Designing a minibinder against a Roseateles acyl carrier protein

The starting design is a helical minibinder of 92 residues that sets its second, third and fourth helices against an acyl carrier protein from unclassified Roseateles. Every structure and binding effect described here is computed, not measured.

Target: MTETSSTLREILAEAMGINTSGFGAHTLLLGVVPELDSMSVMEVVMALEQRFEIDLADDELDASVFVSFGSLERYLLRRLQMGNKAALA

Starting design: SRRLEEAKEKFIKVLRESKDENEILKASVEFHLEAGEIYREGRRRGISLQEEIREILKEVRKNIPPWLDPEAALLAFLALLGMSLEEWRARQ

Predicted starting complex, target first:
Amino acid sequence: MTETSSTLREILAEAMGINTSGFGAHTLLLGVVPELDSMSVMEVVMALEQRFEIDLADDELDASVFVSFGSLERYLLRRLQMGNKAALA
Amino acid sequence: SRRLEEAKEKFIKVLRESKDENEILKASVEFHLEAGEIYREGRRRGISLQEEIREILKEVRKNIPPWLDPEAALLAFLALLGMSLEEWRARQ
Repeated sequence: MTETSSTLREILAEAMGINTSGFGAHTLLLGVVPELDSMSVMEVVMALEQRFEIDLADDELDASVFVSFGSLERYLLRRLQMGNKAALA
Repeated sequence: SRRLEEAKEKFIKVLRESKDENEILKASVEFHLEAGEIYREGRRRGISLQEEIREILKEVRKNIPPWLDPEAALLAFLALLGMSLEEWRARQ
């Protein structure tokens, strides 16, 4: 497990008030975890932006990102790489 | 933040006064998009509004009418993802 994965589990646990220590790439979220609602999503997004120092207001953020822990992790990793590319441009 | 407090009060007024689920969901989308914009602007200036927004979300939760379908929160979630406040307002 990566440090990014561990941080993401902590963010989800804090936002939803649940235990996420068992979350992995195939863990389903949207439509499956009832604590994931509009307000906890907002808390997750704010926490991601703060802890990873990124801006998530882009056109790639949509419902498909929150389908699973794996999809959220892949989105986060993609955004972190885009931040590096933007800085080099 | 004065802008954030005004956004909160506008949304809470709709939550308290409206009997129209669609009106409430539209107000929810607008609030979440605007609060996110304010948060990001603050972060770019080295200011974190995370705790202020957390407190506002607690106040919002207290004002959600009991008849409101929890699935509405999921629909508002979908409306928030990837849309700018300006784009959303242009579609209203």

The binder's second and third helices cover target Met39, Met42 and Met46, while its arginines pair with acidic residues around them. Its fourth helix and the following loop lie against target Leu30, Val41 and Leu61. Each variant is made from the best design so far, called the template, and compared with it.

What happens when binder Tyr39 goes to Phe and binder Gln50 to Arg? The variant comes out ahead in the prediction and becomes the template. In the second helix, Phe39 stays against target Met46 but gives up hydrogen bonds to that residue's backbone and to target Gln50. In the third, Arg50 replaces a glancing contact with a salt bridge to target Glu14 and packing on Ala47. Either replacement could be responsible.

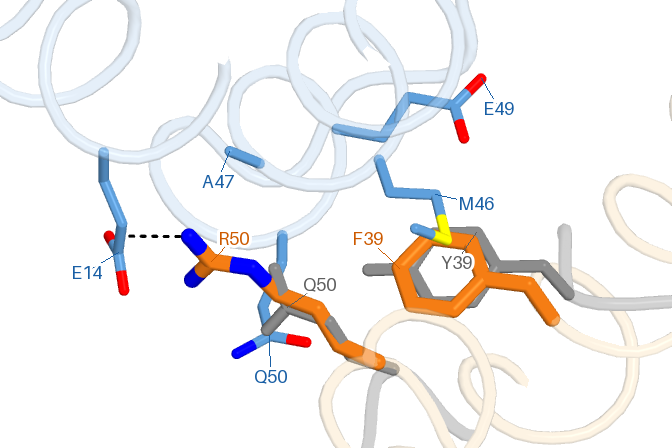
Tyr39 to Phe and Gln50 to Arg, old side chains gray and new ones orange, with target Glu14, Met46, Ala47 and Gln50 in blue. In every panel, a dashed line is a polar contact in that particular model; the description keeps to bonds found in a majority of the models.

How does Lys10 to Arg with His32 to Leu fare? Predicted affinity rises, and both replacements are kept. Position 10, in the first helix, has no lasting contact with the target either way. Leu32, in the second, touches target Ser38 and Met42 as histidine did. A nonpolar side chain plausibly suits the methionine better, though the replacements are not tested separately.

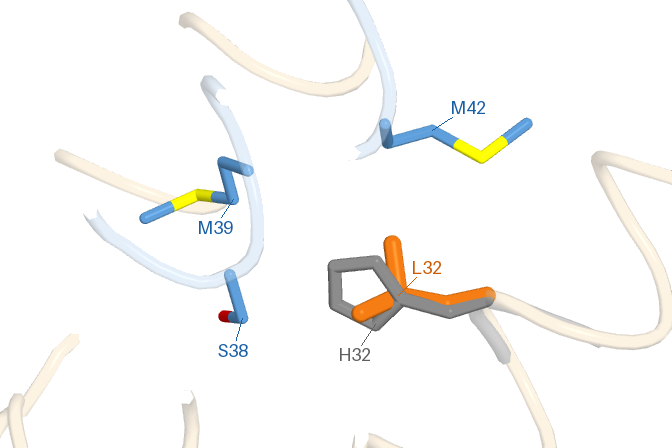
His32 to Leu beside target Ser38, Met39 and Met42.

What does Leu32 to Ala do? This variant is expected to be a far weaker binder, so leucine stays. The binder can no longer be placed reliably on the target, suggesting that alanine is too small to fill the space against target Ser38 and Met42.

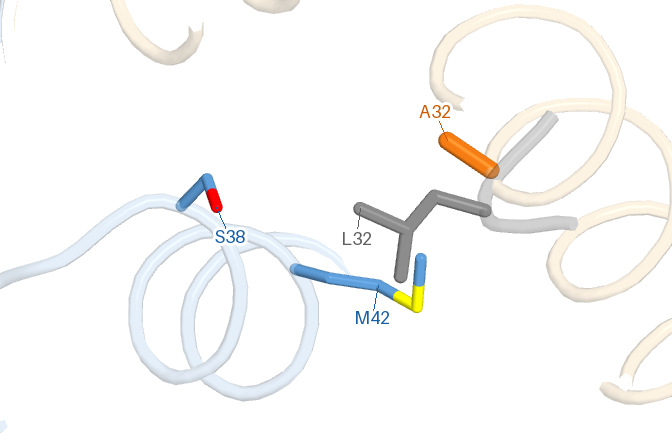
Leu32 to Ala, laid onto the earlier design's pose, with target Ser38 and Met42.

What about Phe39 to Tyr with Arg61 to Glu? Predicted affinity falls sharply, and the template stands. Tyr39 recovers its hydrogen bonds, but third-helix position 61 loses its salt bridge to target Asp37 and its packing on Met39. Glutamate puts a negative charge beside that aspartate, so repulsion may contribute.

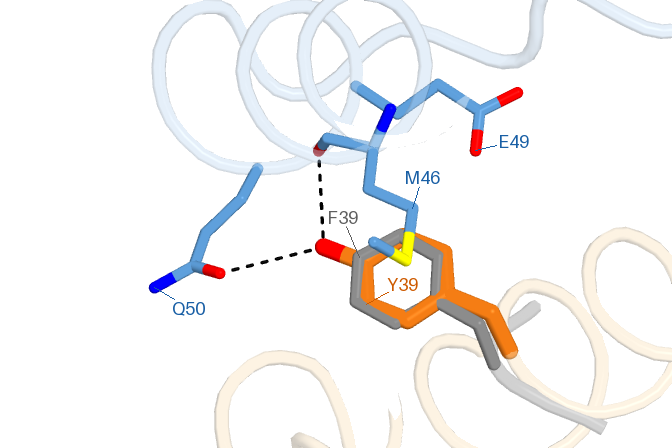
Phe39 to Tyr with target Met46, Glu49 and Gln50.

Does Leu81 to Met make a difference? It is predicted to be helpful and joins the template. This loop residue rests on target Leu61 before and after, so its contacts do not explain the gain. Elsewhere, binder Glu51 no longer sits close to the like charge of target Glu14, which may ease repulsion.

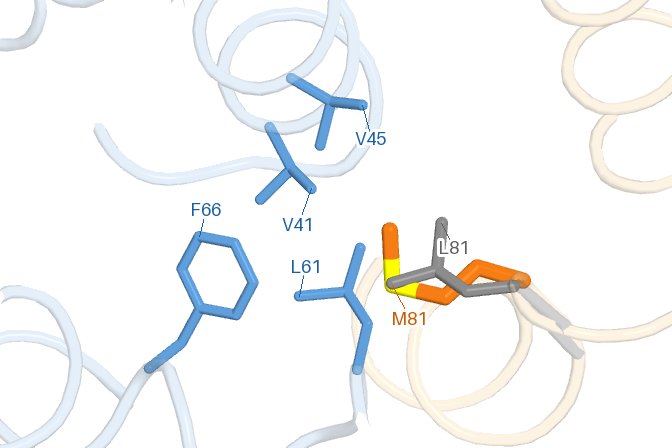
Leu81 to Met among target Val41, Val45, Leu61 and Phe66.

What follows from Arg40 to Glu? The variant comes out behind in the prediction and is dropped. From the second helix, Arg40 forms salt bridges with target Glu49 and Asp55. Glutamate faces those same acids with a negative charge, probably turning attraction into repulsion.

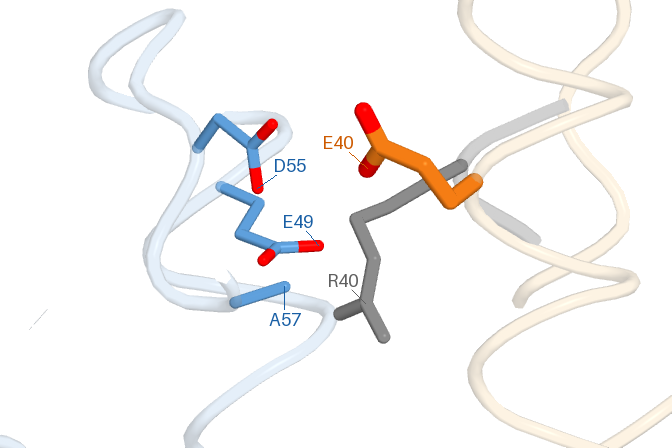
Arg40 to Glu near target Glu49, Asp55 and Ala57.

How do Leu32 to Asp and Ala35 to Glu act together? They are predicted to be very harmful, and neither is kept. No dependable bound arrangement emerges. In the template, Leu32 lies against target Met42 and Ala35 grazes it, so the likely problem is the cost of burying charges against a nonpolar side chain.

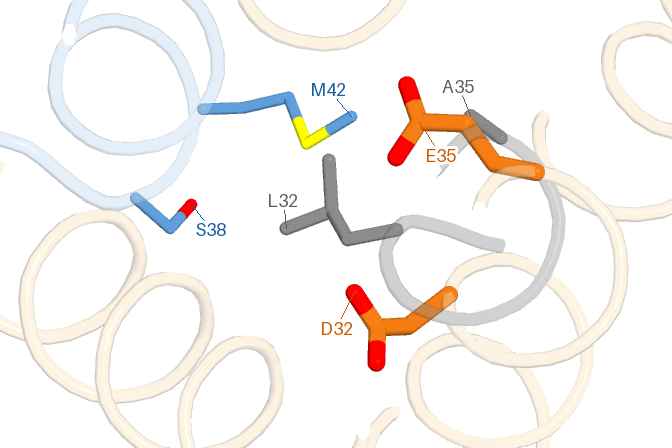
Leu32 to Asp and Ala35 to Glu, laid onto the earlier design's pose, with target Ser38 and Met42.

What comes of Ile53 to Met with Gly82 to Lys? A much weaker binder is expected, leaving the template unchanged. Met53 keeps the third helix's contact with target Met46, and Lys82, like glycine, only brushes the target loop around Asp59. Binder Arg50 and Arg54 lose some packing, but the contacts give no clear cause for so large a drop.

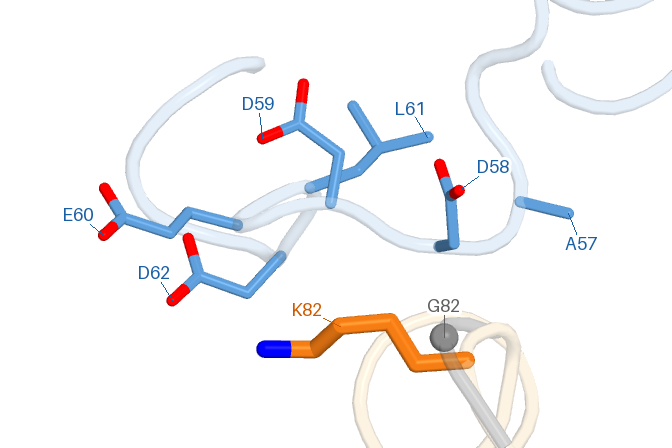
Gly82 to Lys beside the target stretch from Ala57 to Asp62.

And Leu32 to His with Phe39 to Ile? This pair lands far behind in the prediction and is set aside. His32 leaves target Ser38 and lies on Met42, Val45 and Met46, while Ile39 holds target Met46 but loses Glu49. Binder Arg43 also loses its hydrogen bond to the target's Glu49 backbone, suggesting that the second helix sits differently.

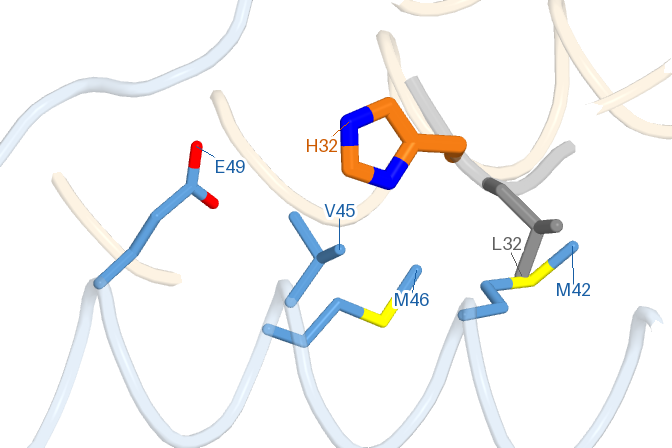
Leu32 to His, with the old binder laid onto the new pose, near target Met42, Val45 and Met46.

What is the effect of Arg43 to His with Leu74 to Tyr? Predicted affinity falls steeply, and both are discarded. The binder's placement becomes uncertain. In the template, second-helix Arg43 hydrogen bonds to the target backbone at Glu49 and Ile54, and fourth-helix Leu74 meets target Leu30, Leu36 and Asp37. Histidine may lack the reach, or tyrosine may be too bulky.

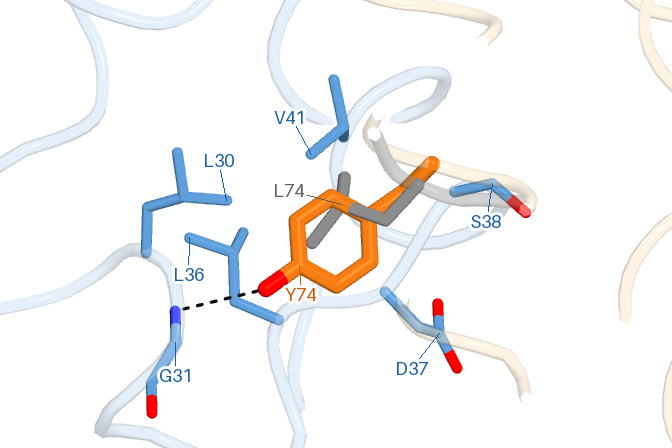
Leu74 to Tyr with target Leu30, Leu36, Asp37 and Ser38.

Where does Arg40 to Tyr with Leu78 to Met lead? The combination is predicted to be strongly harmful and is not adopted. Tyr40 touches target Asp55 but cannot form arginine's salt bridges. In the fourth helix, Met78 retains target Leu30, Val41, Ala63 and Phe66 while losing Asp62. Lost charge pairing would fit the result for Glu40, though Met78 may share the blame.

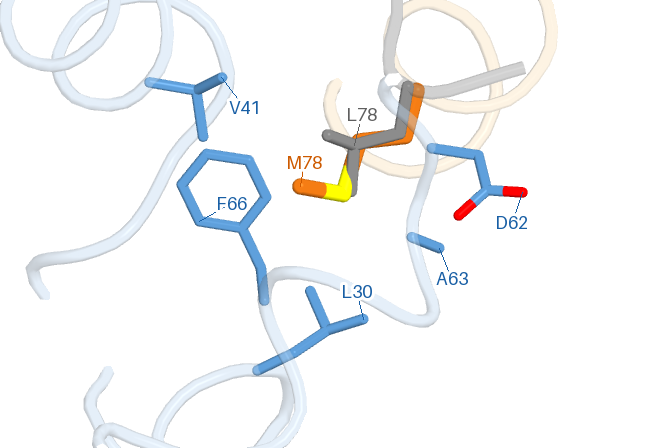
Leu78 to Met among target Leu30, Val41, Asp62, Ala63 and Phe66.

How does Leu57 to Gln turn out? It is expected to give a far weaker binder, so the template keeps leucine. Leu57 sits in the third helix against target Met39 and Glu43, and with glutamine no convincing complex is found. Since the two side chains are similar in size, polarity is the likelier problem.

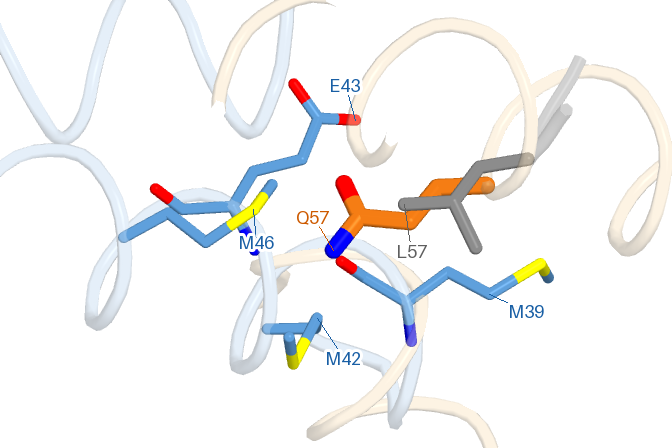
Leu57 to Gln, laid onto the earlier design's pose, with target Met39, Met42, Glu43 and Met46.

What if Ser48 goes to Ile and Arg61 to Gln? The prediction puts this variant far behind, and it is dropped. How it would dock is unclear. Isoleucine's side chain cannot supply the loop serine's hydrogen bond to target Gln50, and glutamine lacks the charge to pair with target Asp37. Either loss could matter.

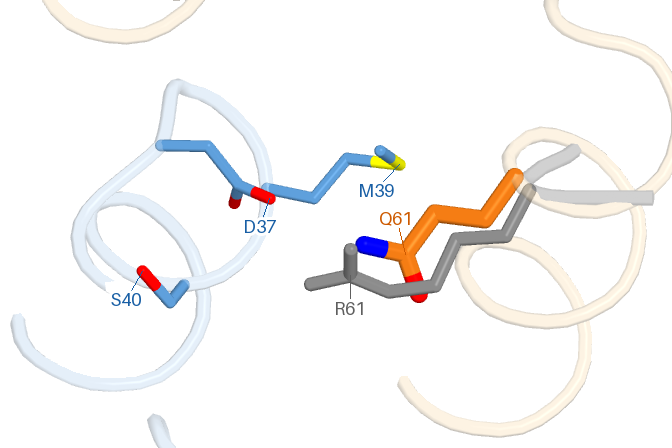
Arg61 to Gln, laid onto the earlier design's pose, with target Asp37, Met39 and Ser40.

What do Phe39 to Met and Arg61 to Asn bring? Predicted affinity falls a long way, and neither is carried forward. With no trustworthy complex to inspect, only the old contacts offer clues: the variant removes the ring lying on target Met46 and Glu49, and the long, charged side chain reaching target Asp37 and Met39.

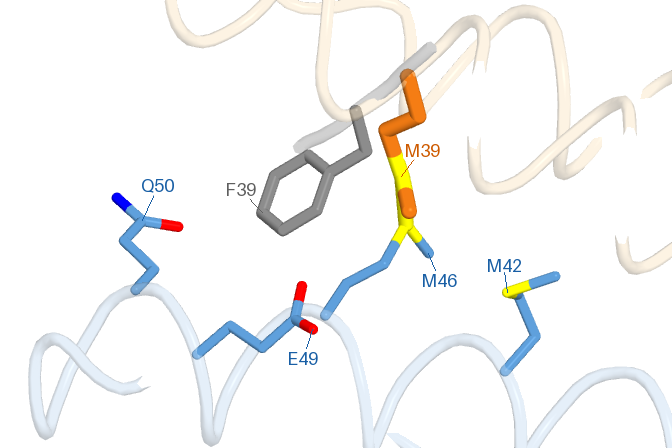
Phe39 to Met near target Met42, Met46, Glu49 and Gln50.

How does Phe39 to Tyr with Arg61 to Lys compare? It comes out far behind in the prediction, and the template holds. Tyr39 hydrogen bonds to target Gln50 and the Met46 backbone. Lys61 still touches target Met39 but makes no salt bridge with Asp37. Arginine's reach may matter as well as its charge, although tyrosine's share cannot be separated.

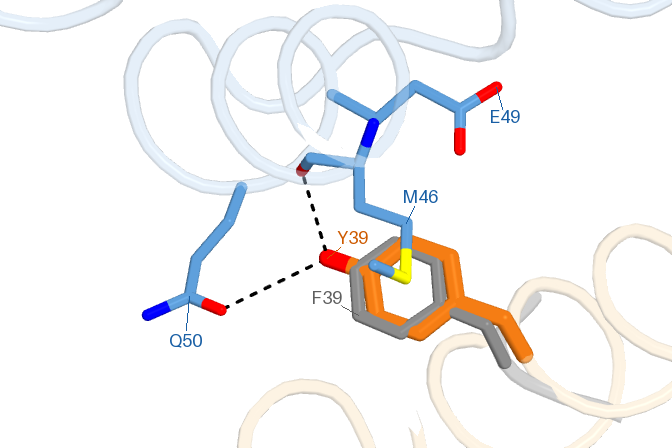
Phe39 to Tyr beside target Met46, Glu49 and Gln50.

What results from Arg44 to Asn with Leu74 to Phe? The pair is predicted to be very harmful and is left out. Second-helix position 44 loses a faint contact with target Asp55. Phe74 adds target Ser38 and Val41 to leucine's contacts, but binder Leu78 loses its hold on that valine, and binder Arg40 and Arg43 lose some packing. The larger ring may crowd the interface.

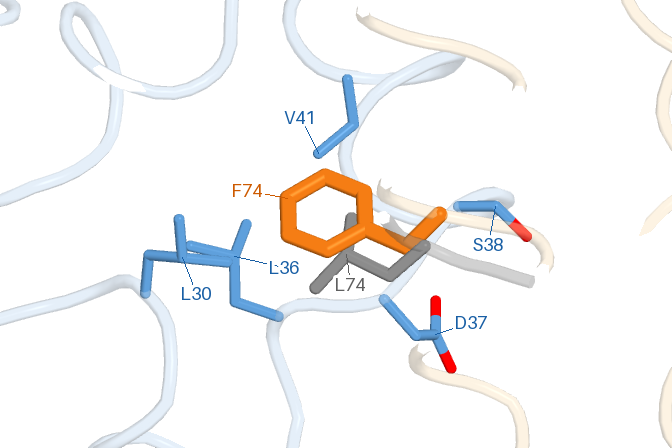
Leu74 to Phe with target Leu30, Leu36, Asp37, Ser38 and Val41.

What about Leu57 to Val with Phe77 to Tyr? This is expected to be a much weaker binder and is not kept. Val57 still meets target Met39 and Glu43, while fourth-helix Tyr77 keeps target Val41 but loses Ser38. Binder Arg50, Arg54 and Leu78 also shed contacts, so the shorter chain or the added hydroxyl may disturb the wider fit.

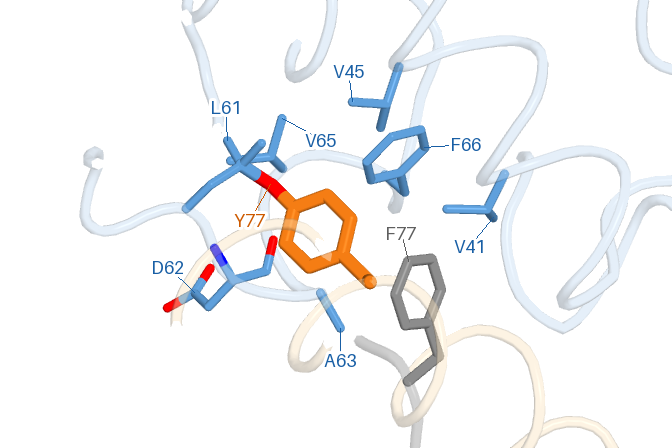
Phe77 to Tyr among target Val41, Val45, Leu61 and Phe66.

What happens with Arg43 to Asp and Ile53 to Leu? Predicted affinity falls greatly, and the template is retained. Leu53 stays on target Met46, but Asp43 merely grazes target Gln50 and loses arginine's hydrogen bonds to the target backbone. Binder Ser48 loses its hydrogen bond too. A short acid probably suits this acidic edge poorly, though Leu53 may contribute.

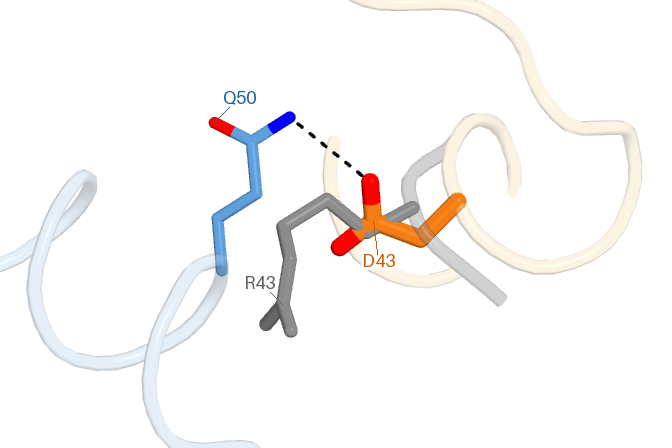
Arg43 to Asp, with the old binder laid onto the new pose, beside target Gln50.

The best design overall carries Lys10 to Arg, His32 to Leu, Tyr39 to Phe, Gln50 to Arg and Leu81 to Met. It comes out far ahead of the start in the prediction, with a confidently modelled interface.

Final design: SRRLEEAKERFIKVLRESKDENEILKASVEFLLEAGEIFREGRRRGISLREEIREILKEVRKNIPPWLDPEAALLAFLALMGMSLEEWRARQ

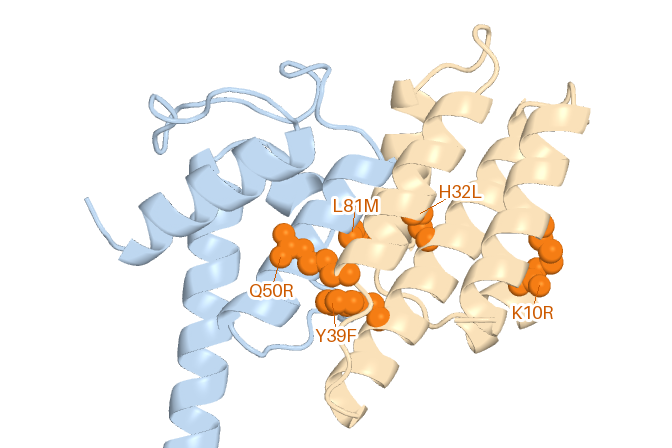
The whole final complex, with the target pale blue, the binder pale orange and side chains that differ from the start as orange spheres.

What does this target want from a binder? The predictions favor nonpolar cover for its methionines: binder Leu32 on target Met42, Phe39 and Ile53 on target Met46, and Leu57, Val60 and Ile64 on target Met39. Single replacements support the leucines at 32 and 57 most directly. Alongside, binder Leu74, Phe77 and Leu78 cover the patch around target Leu30 and Val41, and methionine is preferred to leucine at binder position 81.

Around this core, the predictions favor long, positive side chains: Arg40 for target Glu49 and Asp55, Arg61 for target Asp37, Arg50 for target Glu14, and Arg43 for the target backbone. Of these, only position 40 is tested alone.

They disfavor alanine at binder position 32, polar or charged groups in the nonpolar core, and acids facing the target's acids. Aromatic rings at 74 and tyrosine at 77 also warrant caution, though that evidence comes only from paired replacements.